A nanobody against a DUF86 domain-containing protein

This site on a DUF86 domain-containing protein from Planctomycetota poses a mixed chemical problem. Its mostly helical surface presents acidic, nonpolar and basic side chains, so a binder must cover hydrophobic surface without burying charges unpartnered. All structures and outcomes here are computed, and none is measured.

Target sequence: MPRDRSDFKYVWDMLEAAKVVTSLTATKTLAEYEADIALRYAVERGVEIIGEAARGVSDDFREKHHNIPWSAIIATRHIIAHEYGDLQHDKLWRIATTHIPSLMTQLEAIIATNPPPRSN

Starting nanobody: QVQLQESGGGLVQPGGSLRLSCAASGDTKNIQRIGWYRQAPGHQRELVAVKADYGPPKYTESVKGRFTISRDNARKMVYLQMNSLKPEDTAVYYCNAEYEDVINGVWVKRDYWGQGTQVTVSS

The predicted pose of the binder on its target:
Amino acid sequence: MPRDRSDFKYVWDMLEAAKVVTSLTATKTLAEYEADIALRYAVERGVEIIGEAARGVSDDFREKHHNIPWSAIIATRHIIAHEYGDLQHDKLWRIATTHIPSLMTQLEAIIATNPPPRSN
Amino acid sequence: QVQLQESGGGLVQPGGSLRLSCAASGDTKNIQRIGWYRQAPGHQRELVAVKADYGPPKYTESVKGRFTISRDNARKMVYLQMNSLKPEDTAVYYCNAEYEDVINGVWVKRDYWGQGTQVTVSS
Repeated sequence: MPRDRSDFKYVWDMLEAAKVVTSLTATKTLAEYEADIALRYAVERGVEIIGEAARGVSDDFREKHHNIPWSAIIATRHIIAHEYGDLQHDKLWRIATTHIPSLMTQLEAIIATNPPPRSN
Repeated sequence: QVQLQESGGGLVQPGGSLRLSCAASGDTKNIQRIGWYRQAPGHQRELVAVKADYGPPKYTESVKGRFTISRDNARKMVYLQMNSLKPEDTAVYYCNAEYEDVINGVWVKRDYWGQGTQVTVSS
């Protein structure tokens, strides 16, 4: 069904962005993150991509996987846009280093039980 | 915090109707999924009906066509209209709300439950 294929595309997009965010932060400290504007922009964009992809996932799919906090994931971009500077950085850092790896594990499990079609 | 209070349970004959109500109070703006579960003696608690934020209602197969869930966000109420009731619908019915928020860099996800309301279908 086209809807089901779209859902797994969005889940794949979320997973790939989560891997990038995790890779970018894995060897860094909060202090290094706060001092490095390029790293902050990359993480901000990665988190934004995760949220944008999550918005594309159908309601049926979200209900099937309602253990994933879809609304909190989508709402995370408000940290990027609405709160004051330095407090925003430490809050986004916390999401990127603690919640994104956990989300990555959940998305990997979904993909493992519904692997993408074989590519030729 | 979210608090849930059910009402509307009771004794009804087969074929009859009941309307269950769930009043939500507290931080209700972040409730993303709300619905009804039921538990008969000696059975596991099972989903009956649920309404997620923007999706259509979902129902367990045994109640489709007979039960209707509706949500009044302005009054912070959720209803379960139960028609064509059968003895096998006898159970304690629980309101459940799933809450999600982003607070201080934490993805918060919590479940809240009411105390339950008894529905008994017998002649």

Numbering is sequential along each chain and follows no antibody scheme. Each variant changes the nanobody and is compared with the baseline, the best design so far.

1. Tyrosine 54 to lysine, glycine 55 to glutamate, asparagine 104 to tyrosine and tryptophan 107 to phenylalanine give a variant predicted to bind much worse. In the baseline, CDR3's Trp107 lies against target Ala72, Ile73, Ile95, His99, Ile100 and Leu103 and hydrogen-bonds to Thr76. Phenylalanine lacks that donor, and Glu55 might repel target Asp59, but the variant cannot be placed reliably and no single change can be blamed.

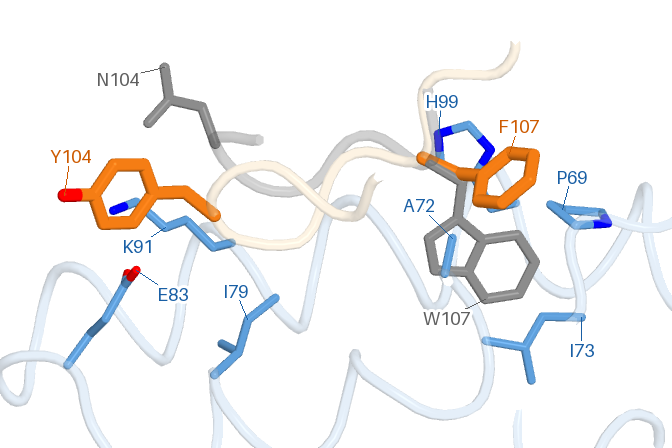
Tryptophan 107 to phenylalanine and asparagine 104 to tyrosine are overlaid on the baseline pose, with old side chains gray, new ones orange and target residues, including Ile73, Lys91 and His99, blue. In every panel, a dashed line is a polar contact in that particular model; the description keeps to bonds found in a majority of the models.

2. With lysine 109 to threonine, the nanobody is predicted to bind much worse. Lysine hydrogen-bonds to the backbone of target His66 and touches Asn67 and Pro69. Threonine, probably too short, keeps only Pro69, and the bond from binder Glu98 to target His66 also disappears.

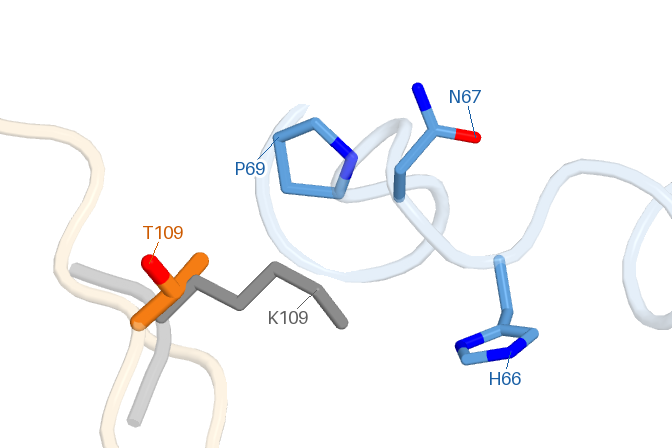
Lysine 109 to threonine appears beside target His66, Asn67 and Pro69.

3. Aspartate 101 to proline makes predicted binding far worse. The aspartate only grazes target Ala72, and the variant has no dependable pose. Proline may distort CDR3 by restricting its backbone.

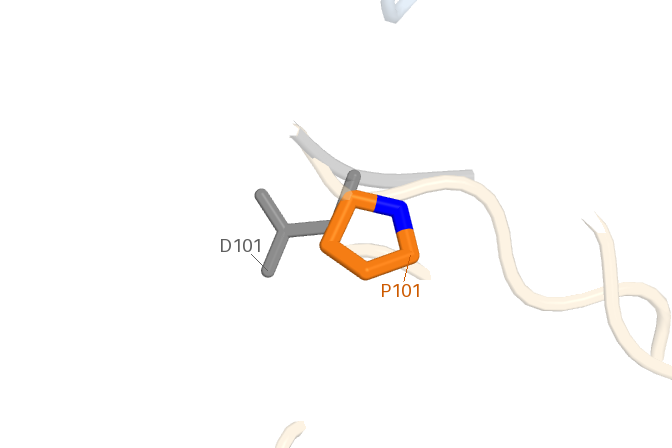
Aspartate 101 to proline is shown with no target residue nearby.

4. Combining arginine 33 to leucine, glutamate 98 to leucine, glycine 105 to threonine and valine 106 to isoleucine yields much worse predicted binding. Leucines can reproduce neither Arg33's salt bridge to target Glu63 nor Glu98's hydrogen bond to target His66. These losses are plausible causes, but the changes come together and the new pose is uncertain.

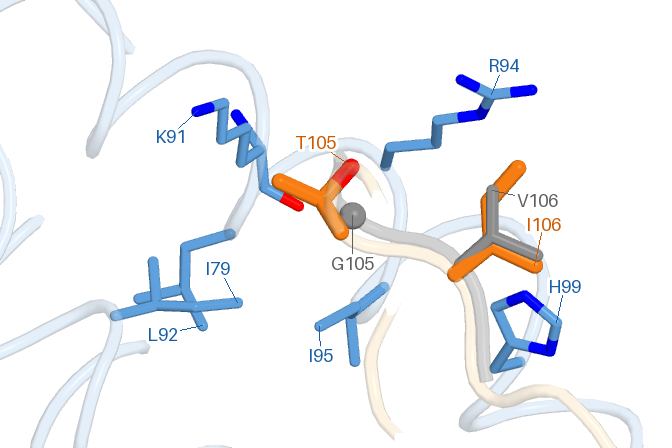
Glycine 105 to threonine and valine 106 to isoleucine are overlaid on the baseline pose near target Lys91, Arg94 and Ile95.

5. The asparagine 104 to aspartate variant is predicted to bind better and becomes the baseline. Asparagine only brushes target Lys91 and Arg94, whereas aspartate makes a backbone hydrogen bond to Arg94. Its negative charge probably suits this basic patch.

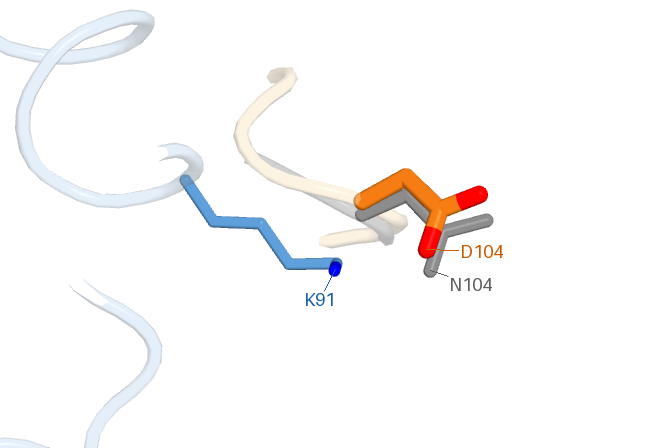
Asparagine 104 to aspartate appears with target Lys91.

6. Glutamate 98 to glycine worsens predicted binding. Both the hydrogen bond and the packing against target His66 vanish, suggesting a useful polar contact, although glycine may also loosen the loop.

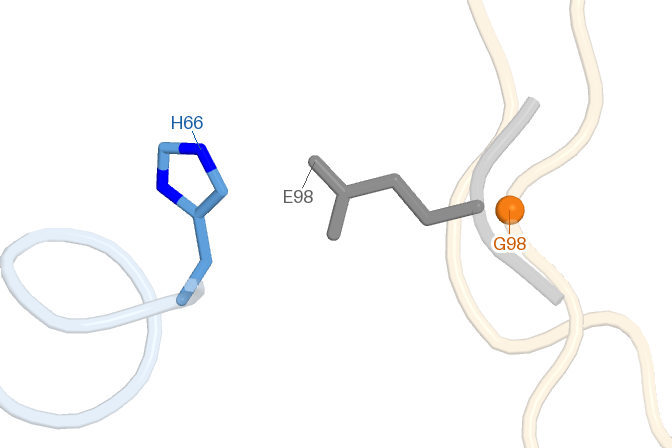
Glutamate 98 to glycine is drawn beside target His66.

7. After isoleucine 103 to arginine, the nanobody is predicted to bind better, and the change is kept. Neither side chain contacts the target consistently. Neighbouring Val102 gains contact with target Ile79, but the contacts offer no direct explanation.

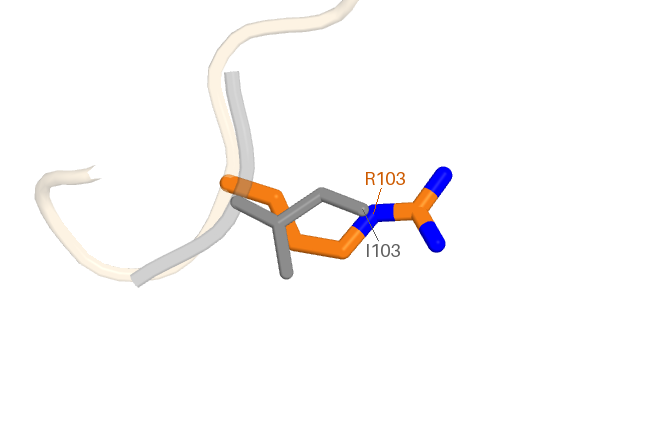
Isoleucine 103 to arginine is shown with no target residue in range.

8. Glycine 55 to leucine gives a variant predicted to bind much worse. This CDR2 position goes from skimming target Asp59 to pressing against Asp59 and Glu63, while binder Tyr54 loses its packing with target Asp59 and Arg62 and its hydrogen bond to Glu63. Leucine may be too bulky here.

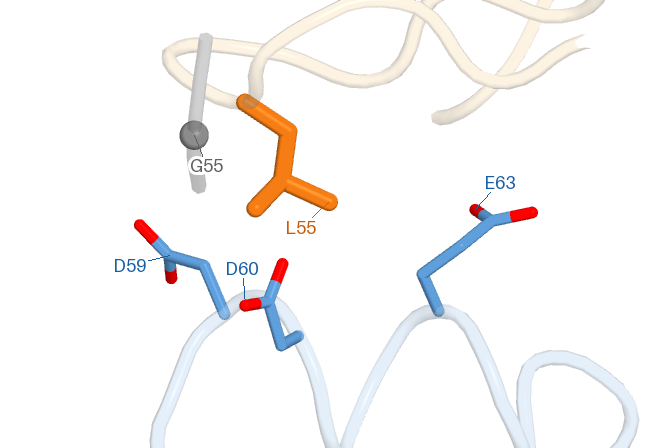
Glycine 55 to leucine appears with target Asp59, Asp60 and Glu63.

9. Glycine 55 to valine leaves predicted binding about the same, so glycine stays. Valine touches target Asp59, Asp60 and Glu63, and binder Glu100 gains a hydrogen bond to the backbone of target Trp70. Binder Tyr54 again loses contacts, so that loss alone is unlikely to explain leucine's result. The smaller valine may simply fit more easily.

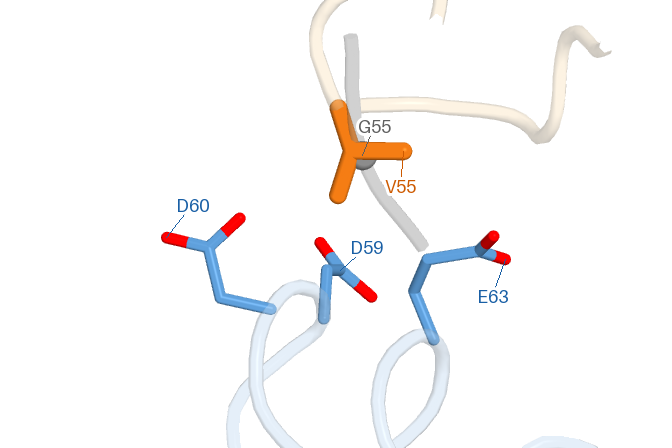
Glycine 55 to valine is shown near target Asp59, Asp60 and Glu63, with the old binder overlaid on the new pose.

10. With tryptophan 107 to tyrosine, predicted binding is far worse. Tyrosine keeps the hydrogen bonds to target Thr76 and His99 but no longer reaches Ile100 or Leu103, and some CDR2 contacts also go. Filling this hydrophobic pocket appears to require the larger indole ring.

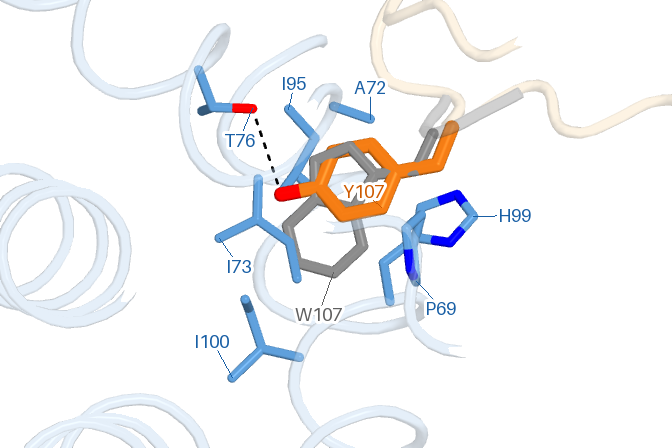
Tryptophan 107 to tyrosine is drawn among target Ile73, Thr76, Ile95, His99 and Ile100.

11. The tyrosine 54 to arginine variant is predicted to bind about as well as the baseline and is not kept. Tyrosine touches target Asp59, Arg62 and Glu63, hydrogen-bonding to the last. Arginine forms a salt bridge with Asp59 while binder Lys58 loses its own, apparently an even trade.

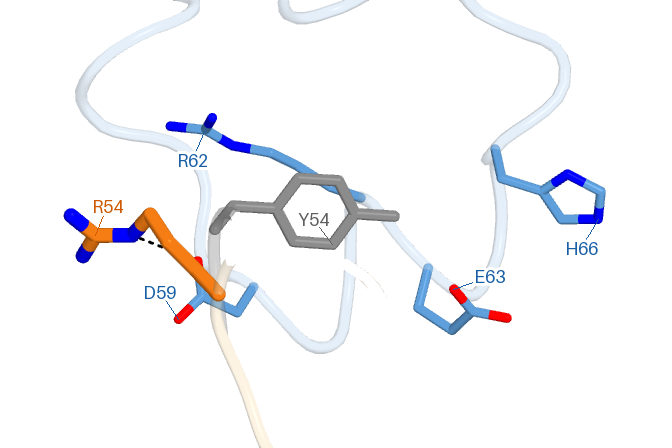
Tyrosine 54 to arginine appears with target Asp59, Arg62 and Glu63.

12. Glycine 105 to leucine produces a new baseline, predicted to bind better. Where glycine hardly meets the target, leucine rests against target Thr76, Lys91 and Ile95 and makes a backbone hydrogen bond to Arg94. Binder Arg103 gains a salt bridge to target Glu83, and binder Trp107 reaches target Val47. These gains probably outweigh the contacts lost at binder Lys58 and Val102.

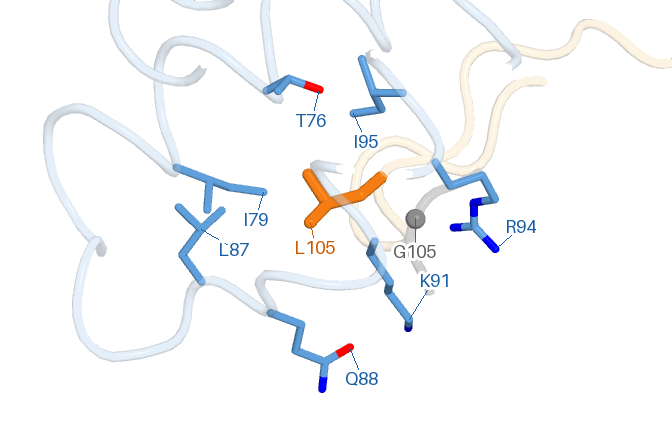
Glycine 105 to leucine is shown among target Thr76, Lys91, Arg94 and Ile95.

13. Changing glutamate 100 to valine makes predicted binding worse. Glutamate lies against target Pro69 and Ser71 and hydrogen-bonds to the backbone of Ser71 and Ala72. Valine merely touches Ala72, which suggests that nonpolar contact cannot replace an acceptor for these backbone amides.

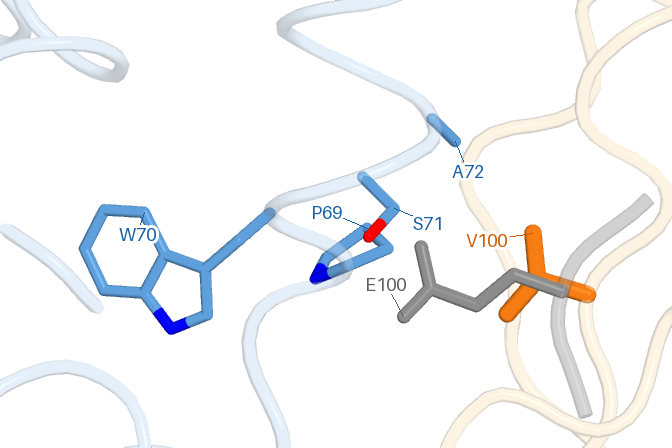
Glutamate 100 to valine appears beside target Pro69, Ser71 and Ala72.

14. Tyrosine 54 to arginine, on the current baseline, leaves predicted binding essentially unchanged and is not adopted. Contacts with target Arg62 and Glu63 give way to a salt bridge with Asp59, whose benefit may be offset by the nearby positive charge of Arg62.

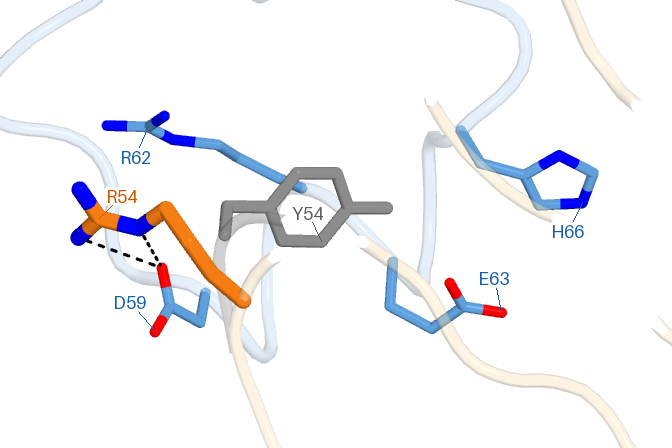
Tyrosine 54 to arginine is drawn near target Asp59, Arg62 and Glu63.

15. With arginine 33 to glutamine, the nanobody is predicted to bind much worse. This CDR1 arginine lies against target Glu63 and His66 and forms a salt bridge with Glu63, while glutamine scarcely reaches either. Binder Tyr54 and Glu98 also lose their hydrogen bonds to this pair, so Arg33 may organize a small polar network.

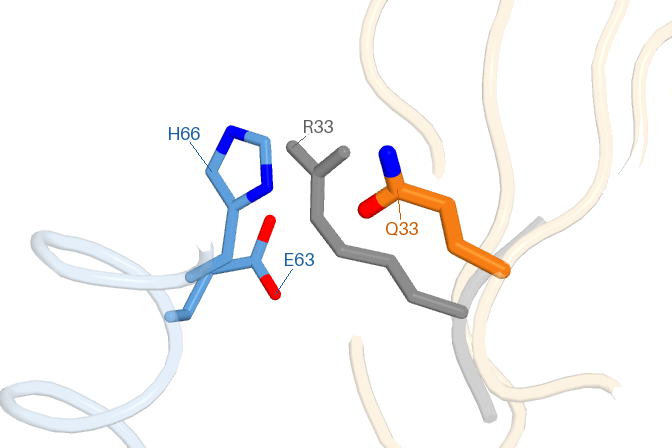
Arginine 33 to glutamine appears with target Glu63 and His66.

16. Returning arginine 103 to isoleucine makes predicted binding much worse. In this baseline, arginine touches target Ile79 and pairs with Glu83, whereas isoleucine makes no lasting contact. The preference agrees with variant 7, and the salt bridge acquired since then may explain why it is now stronger.

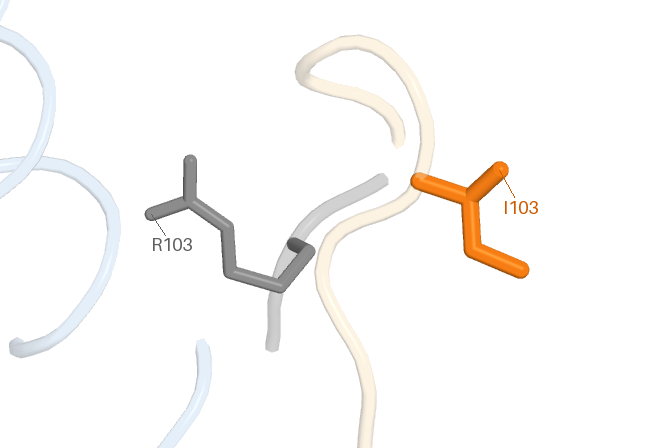
Arginine 103 to isoleucine is shown with the old binder overlaid on the new pose and no target residue close enough to draw.

17. Tyrosine 54 to arginine, glycine 55 to valine, valine 102 to leucine and arginine 110 to tyrosine together give a variant predicted to bind better, and all are kept. Arg54 trades contacts with target Arg62 and Glu63 for the Asp59 salt bridge, and Val55 settles against target Asp59 and Glu63. Leu102 adds target Ala72 to valine's contacts with Ser71 and Ala75. Position 110 has no consistent contact before or after. The changes at 54 and 55 are neutral alone in earlier variants, and the others are never isolated, so credit belongs to the combination.

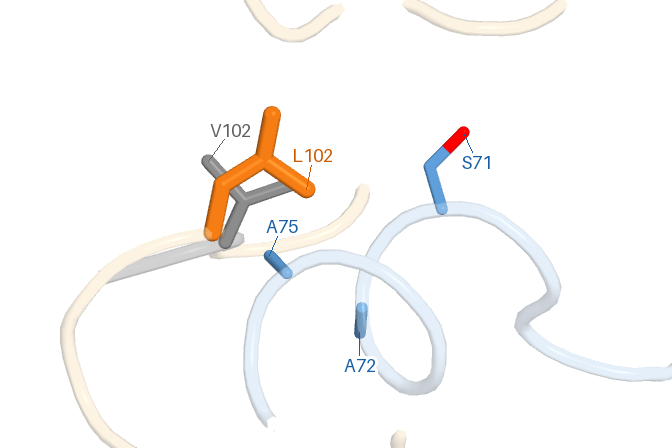
Valine 102 to leucine appears beside target Ser71, Ala72 and Ala75.

Variant 17 is the best design overall, with a confidently modelled interface, and is predicted to bind much better than the start. It carries Arg54, Val55, Leu102, Arg103, Asp104, Leu105 and Tyr110.

Final nanobody: QVQLQESGGGLVQPGGSLRLSCAASGDTKNIQRIGWYRQAPGHQRELVAVKADRVPPKYTESVKGRFTISRDNARKMVYLQMNSLKPEDTAVYYCNAEYEDLRDLVWVKYDYWGQGTQVTVSS

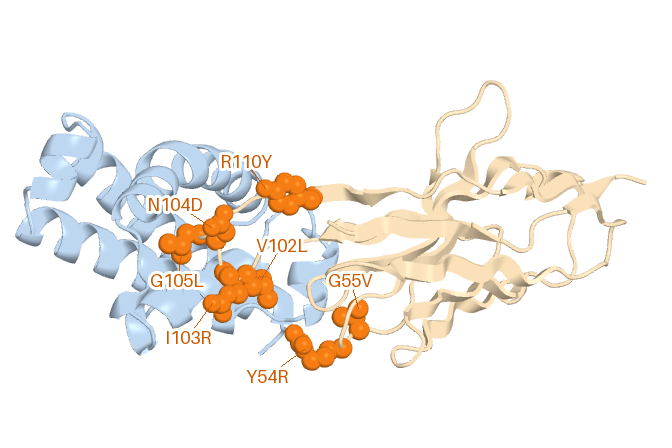
The whole final complex shows the target in pale blue, the binder in pale orange and side chains that differ from the start as orange spheres.

For this target, the predictions favor a hydrophobic CDR3 anchor surrounded by matched polar groups. Binder Trp107 fills the pocket lined by target Val47, Ile50, Ile73, Ile95, Ile100 and Leu103, and binder Leu105 extends the nonpolar contact. Around target Glu63 and His66, they favor long charged side chains at binder Arg33, Glu98 and Lys109, while binder Glu100 supplies an acceptor for the backbone of target Ser71 and Ala72. They also favor aspartate at 104, which ends up paired with target Lys91, and arginine at 103, although its salt bridge is not seen in the final interface.

Position 54 accepts tyrosine or arginine, and position 55 glycine or valine. The predictions argue against leucine at 55, proline at 101, a smaller ring at 107, and short neutral replacements at 33, 98, 100 or 109.